Changing a nanobody on the surface of ThiS

The target is ThiS, a sulfur carrier protein from Planctomycetaceae, a small protein that in bacteria carries sulfur for making thiamine. The nanobody studied here covers a mixed surface on it: greasy leucines and prolines lie beside several acidic glutamates, with strands, loops and a helix all contributing. A binder here has to satisfy both characters at once.

Target sequence, ThiS: MAELNAQQSPGEIVVTINSQERSLPVEMNLTQLIELLKLEPRYLAIELNGQVISRKLHATTRLTEGDVLEVVTLVGGG

All structures and binding outcomes below were computed, not measured, and only experiments could confirm them.

Starting nanobody sequence: QVQLQESGGGLVQAGDSLRLSCTTSGSTSSISVMGWFRQAPGEEREFGASIYSGGSTNYADSVKGRFTISRDNAKNTVYLQMNSLKAEDTAVYYCAALVGITPRRGNLFDYWGQGTQVTVSS

In the starting model, the third binding loop (CDR3) did much of the work. Its L98, I101 and L108 packed on nonpolar parts of the target, including P25, L36 and L37, while R104 formed a salt bridge with the target's E21. CDR2 worked beside it: Y52 packed on M28 and Q32 of the target, the backbone of G54 hydrogen-bonded to E35, and S56 and N58 made polar contacts with Q32 and E27. From the framework, F37 and F47 added packing on P10, G11 and V26. Each variant below is compared with the parent, meaning the best design so far.

1. The first variant carried I101→D, in CDR3. The edit was predicted to be severely damaging, so the parent stayed. I101 had packed on the target's L36 and L37, whereas with D101 the model could not place the complex with any confidence. A likely reason is that a negatively charged side chain is a poor partner for two leucines.

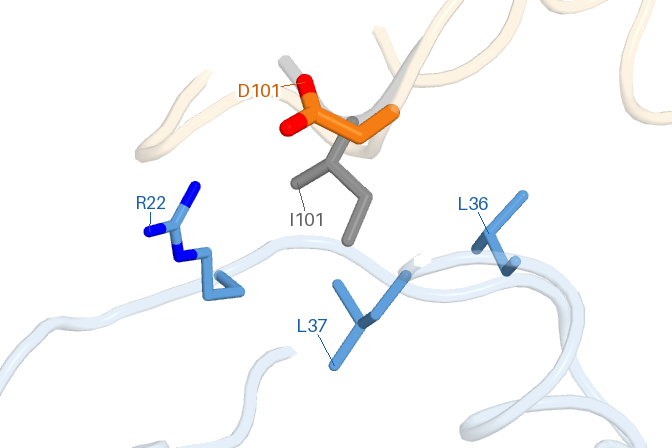
Close-up of I101→D, with the old side chain in gray, the new one in orange and the target's R22, L36 and L37 in blue. Here and below, any dashes link polar atoms that lie close in one sampled model; only those that persist from model to model count as bonds in the text.

2. Next came F109→K, near the end of CDR3. Predicted affinity fell sharply, and the parent was kept. F109 had made no steady contact with the target, so the contacts do not explain the drop, and K109 gave no reliable pose to examine. The loss of an aromatic ring may be part of the cause.

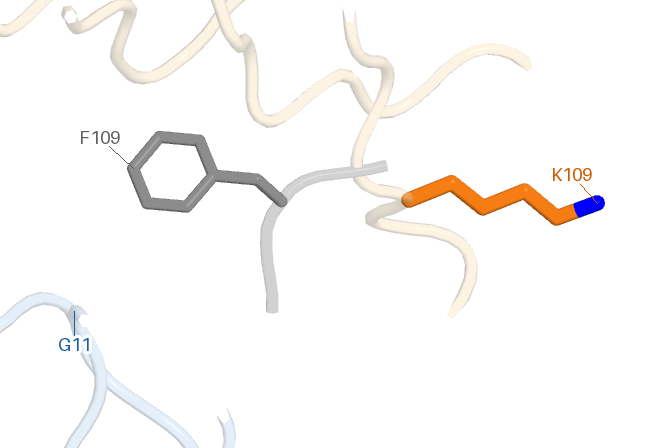
Close-up of F109→K, laid onto the earlier design's pose, with the target's G11.

3. This variant combined S32→Q in CDR1 with T102→G in CDR3. It ranked higher than the parent and replaced it. S32 had only grazed the target's L36, while the longer Q32 packed against it. At the other site, T102 had lightly touched R22 and S23, and G102 kept only a slight contact with R22. The extra packing from Q32 may have helped, but the two edits were made together, so the gain cannot be assigned to either.

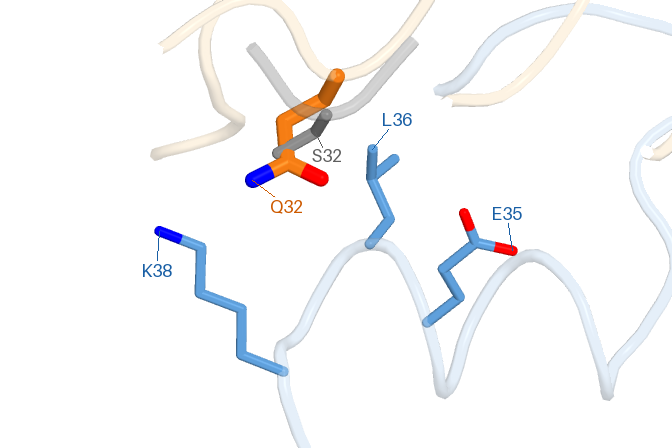
Close-up of S32→Q, with the target's E35, L36 and K38.

4. In CDR2, the edit was N58→R. It was predicted to destabilize the complex strongly, and the parent stayed in place. The N58 side chain had hydrogen-bonded to the backbone of the target's E27 and to its Q32, and had also packed on E27. R58 left the model without a dependable pose. Arginine might have been expected to suit a glutamate, but it is much larger than asparagine, and that bulk may not fit here.

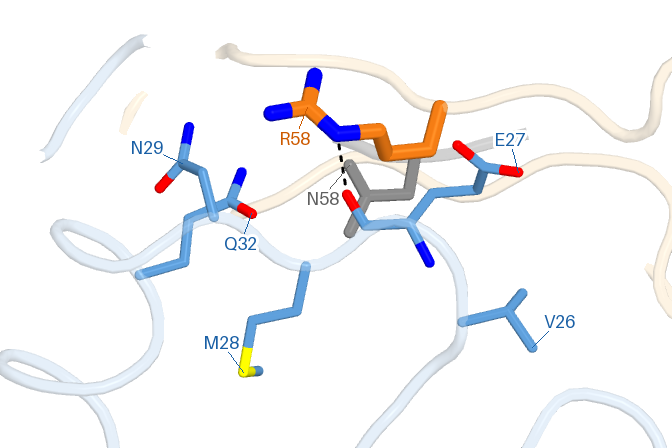
Close-up of N58→R, with the target's V26, E27, M28, N29 and Q32.

5. Position 109 was edited again, this time F109→I. The variant ranked far lower, leaving the parent unchanged. As before, F109 had no steady target contact to lose, and the new side chain gave no trustworthy pose. Isoleucine is greasy but, like lysine, has no aromatic ring, which fits the idea that the ring matters, even though the contacts do not show how.

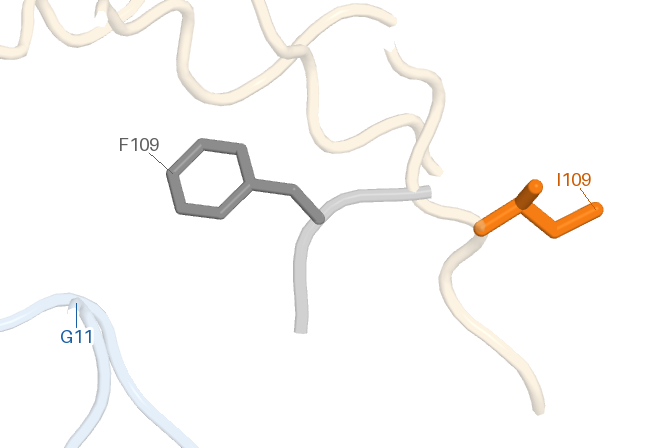
Close-up of F109→I, laid onto the earlier design's pose, with the target's G11.

6. G106→P was made in the middle of CDR3. It was predicted to be tolerated, with essentially no change, so the parent was retained. G106 had brushed the target's E12 and S23, and P106 brushed only E12. Elsewhere, the binder's F47 no longer packed on G11. With so little contact at this position either way, a flat result is unsurprising.

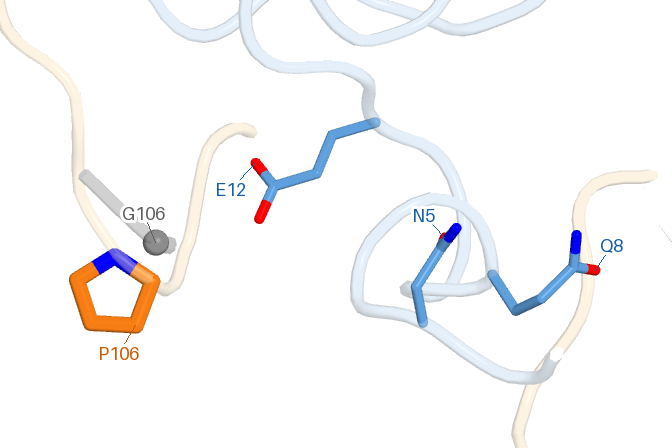
Close-up of G106→P, with the target's N5, Q8 and E12.

7. The same glycine was then replaced by a long, positively charged residue, G106→R. The modelled interaction was about as strong as before, and the parent was kept. R106 made only slight contact with the target's S9 and E12, and F47 again lost its packing on G11. No salt bridge to E12 appeared, which may be why the added charge brought no predicted benefit.

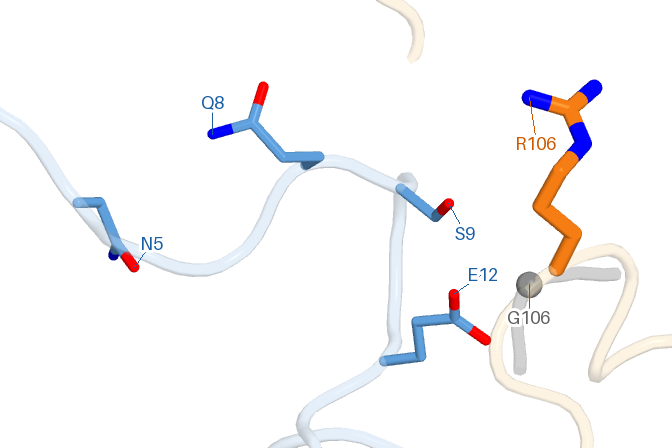
Close-up of G106→R, with the target's N5, Q8, S9 and E12.

8. With R104→S, a CDR3 arginine gave way to a small polar residue. Predicted affinity was nearly unchanged, and the parent remained. In this parent, R104 only grazed E21, R22 and S23 of the target, without the salt bridge seen in the starting model. S104 made a backbone hydrogen bond to S23, and the binder's I101 gained packing on R22, while F47 lost G11. Since the arginine was not firmly engaged, losing its charge may have cost little.

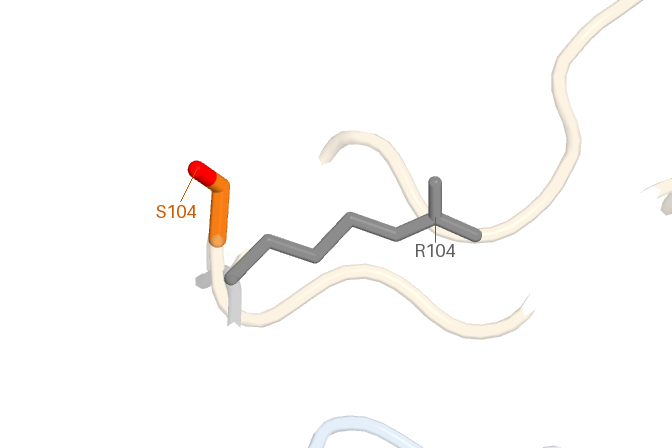
Close-up of R104→S, where no target residue is close enough to be drawn.

9. L108→R changed a leucine near the end of CDR3. It was predicted to be highly damaging, so the parent stood. L108 had packed on the target's E12, S23, L24 and P25 and had made a backbone hydrogen bond to E12. R108 formed a salt bridge with E12 but kept packing only on S23. Nearby, F109 gained packing on P25, while I101 lost L37 and F47 lost G11. The new charge pair apparently did not make up for the lost nonpolar packing.

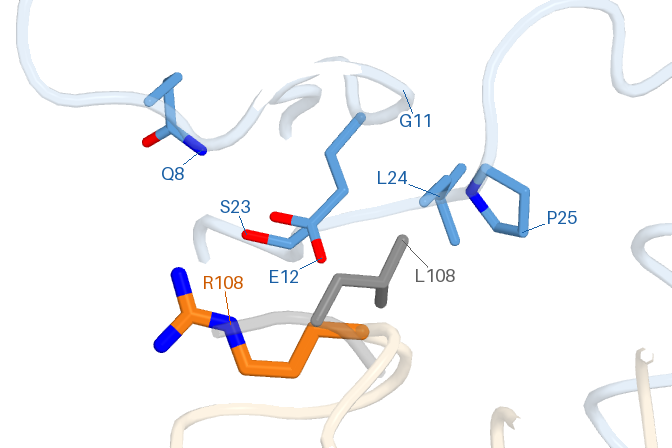
Close-up of L108→R, with the target's Q8, G11, E12, S23, L24 and P25.

10. In CDR2, S53→G removed a small polar side chain. The edit was predicted to be advantageous, and this variant became the new parent. S53 had hydrogen-bonded to the target's E35, and G53 kept a hydrogen bond to that residue through its backbone. The binder's K64 also came near the target's R62, a pairing of like charges that should not help. The contacts show that the side chain was not needed to reach E35, but they do not fully explain the gain.

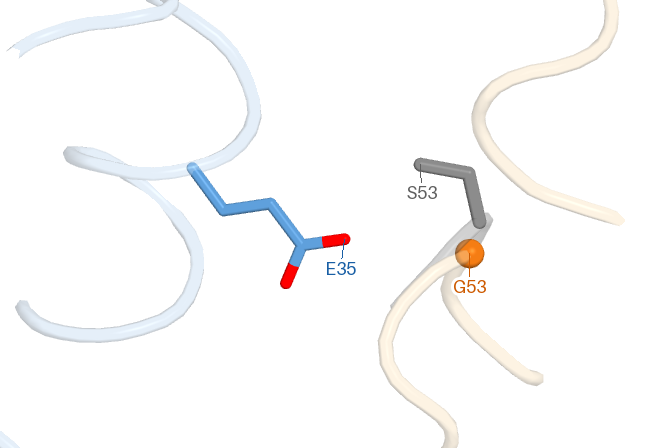
Close-up of S53→G, with the target's E35.

11. N58→Y returned to the CDR2 asparagine, now in the new parent. The complex was predicted to be greatly destabilized, and the parent was kept. N58 still held the backbone of the target's E27 and its Q32 by hydrogen bonds, and Y58 yielded no confident placement. Tyrosine can also form hydrogen bonds, but like arginine it is much bulkier than asparagine, so size remains a plausible common cause.

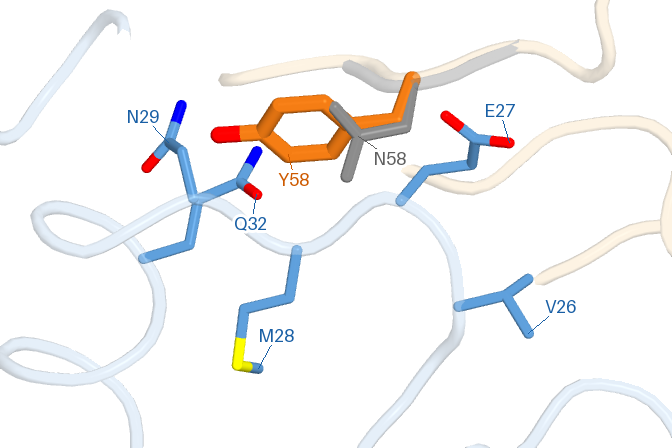
Close-up of N58→Y, laid onto the earlier design's pose, with the target's V26, E27, M28, N29 and Q32.

12. I101→K put a positive charge at the CDR3 isoleucine. This variant ranked lower, and the parent was unchanged. I101 had packed on the target's R22 and L36, whereas K101 held no steady contact. The backbone hydrogen bond from the binder's R105 to S23 was lost too. Lysine, like aspartate, is charged and poorly suited to replace a greasy contact with leucine.

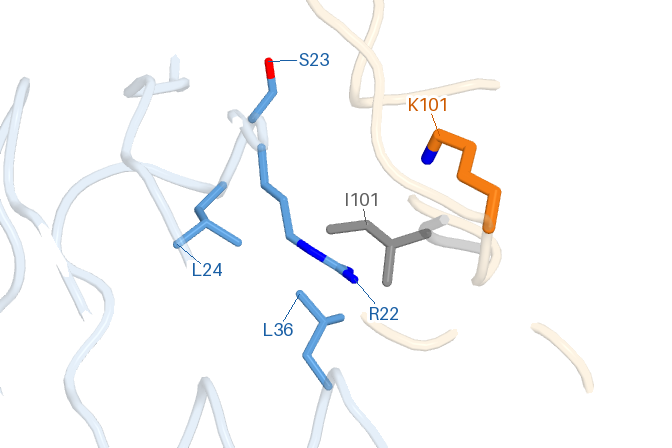
Close-up of I101→K, with the target's R22, S23, L24 and L36.

13. P103→I swapped one nonpolar CDR3 residue for another. It was predicted to make no real difference, so the parent stayed. P103 had lightly touched the target's R22, and I103 reached E21 and S23 as well, though still lightly. N58 gained a hydrogen bond to R62, while R105 lost its backbone hydrogen bond to S23. These small gains and losses may roughly cancel.

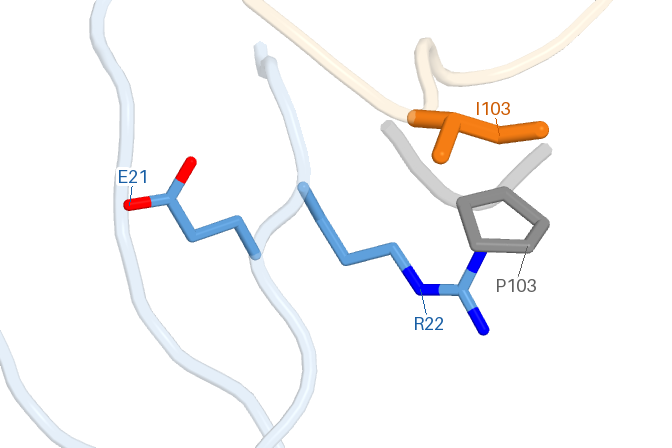
Close-up of P103→I, with the old binder laid onto the new pose and the target's E21 and R22.

14. G106→L tested a greasy side chain at the mid-loop glycine. The modelled interaction became weaker, and the parent was retained. G106 had made slight contacts with the target's Q7, S9, E12 and S23, and L106 kept only those with S9 and E12. These changes are too small to account clearly for the result, particularly as proline and arginine had been tolerated at this position.

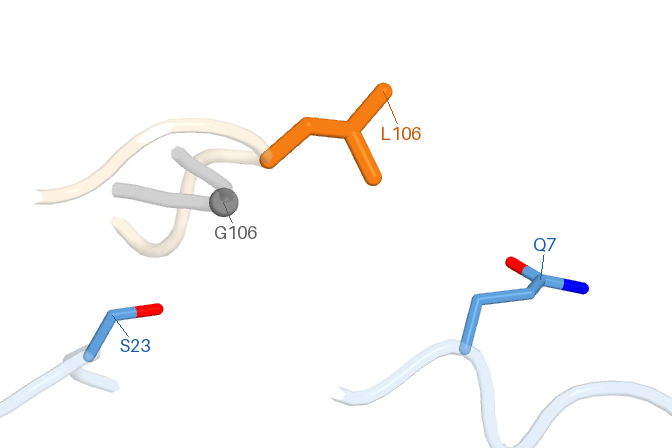
Close-up of G106→L, with the target's Q7 and S23.

15. F109→Y kept the aromatic ring at position 109 and added a hydroxyl group. Predicted affinity increased, making this variant the new parent. F109 had grazed the target's P10 and G11, and Y109 grazed P25 as well. R105 lost its backbone hydrogen bond to S23. The outcome is consistent with a need for an aromatic residue here, though such light contacts do not explain why tyrosine ranked above phenylalanine.

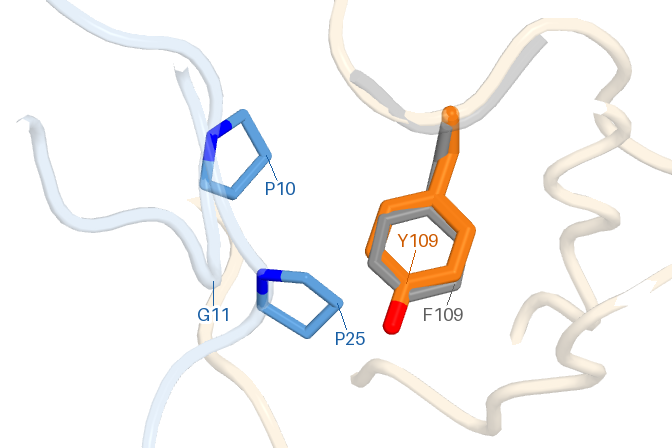
Close-up of F109→Y, with the target's P10, G11 and P25.

16. This variant paired G54→S in CDR2 with N107→Q in CDR3. Together they were predicted to be tolerated, with no meaningful change, and the parent was kept. S54 held the backbone hydrogen bond to the target's E35 and added a second hydrogen bond to it, while Y52 gained packing on E35. Q107, however, lost the backbone hydrogen bond that N107 had made to S9, and only brushed S9 and E12. Gains at one site may have offset losses at the other, but the pair cannot be separated.

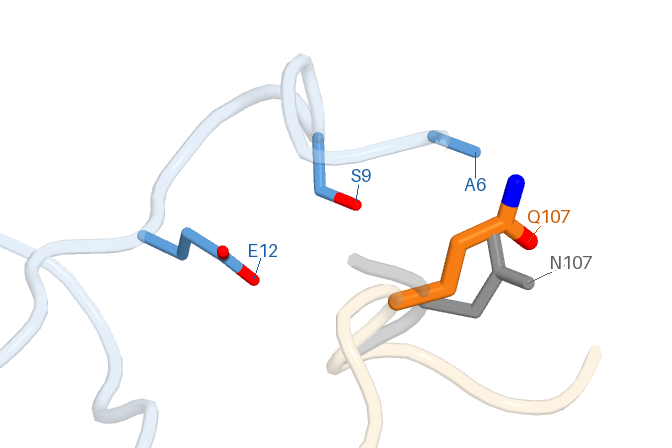
Close-up of N107→Q, with the target's A6, S9 and E12.

The overall best design is therefore the parent from variant 15, which carries S32→Q, T102→G, S53→G and F109→Y. It is predicted to bind far more strongly than the starting nanobody.

Final nanobody sequence: QVQLQESGGGLVQAGDSLRLSCTTSGSTSSIQVMGWFRQAPGEEREFGASIYGGGSTNYADSVKGRFTISRDNAKNTVYLQMNSLKAEDTAVYYCAALVGIGPRRGNLYDYWGQGTQVTVSS

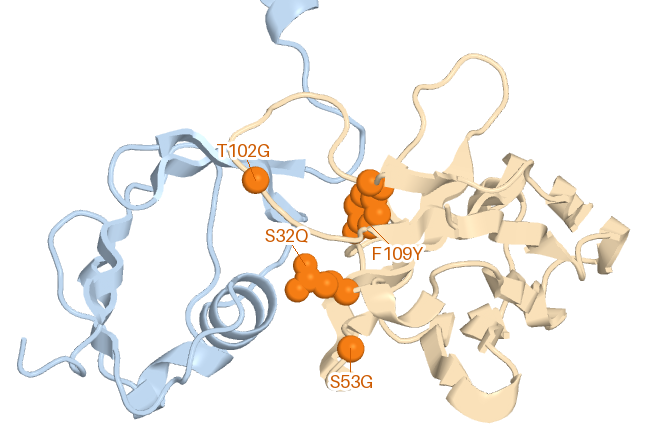
The whole final complex, with the target in pale blue, the binder in pale orange and the side chains that differ from the start shown as orange spheres.

What does this target want from a binder? The predictions favor nonpolar side chains in CDR3 where it meets the target's leucines and P25. Position 101 should stay greasy, since both a negative and a positive charge there ranked lower. Leucine at 108 is also worth keeping, because even a new salt bridge with E12 did not rescue its replacement by arginine.

Position 58 favors a compact, polar asparagine that can hydrogen-bond to the backbone of E27 and to Q32, and the bulkier arginine and tyrosine are best avoided. Position 109 favors an aromatic residue, with tyrosine ahead of phenylalanine, although its direct contacts are slight. At 53, glycine is favored over serine, and the backbones of G53 and G54 both hydrogen-bond to E35 in the final model.

Other positions are more forgiving or less certain. Position 106 tolerated proline and arginine but not leucine, and R104 could become serine at little predicted cost. In the final model, it is R105 that forms the salt bridge with E21, a contact no variant tested directly. Glutamine at 32 packs on L36 and hydrogen-bonds to its backbone, which makes it a reasonable choice, but it arrived together with T102→G, so its own share of the gain remains unknown.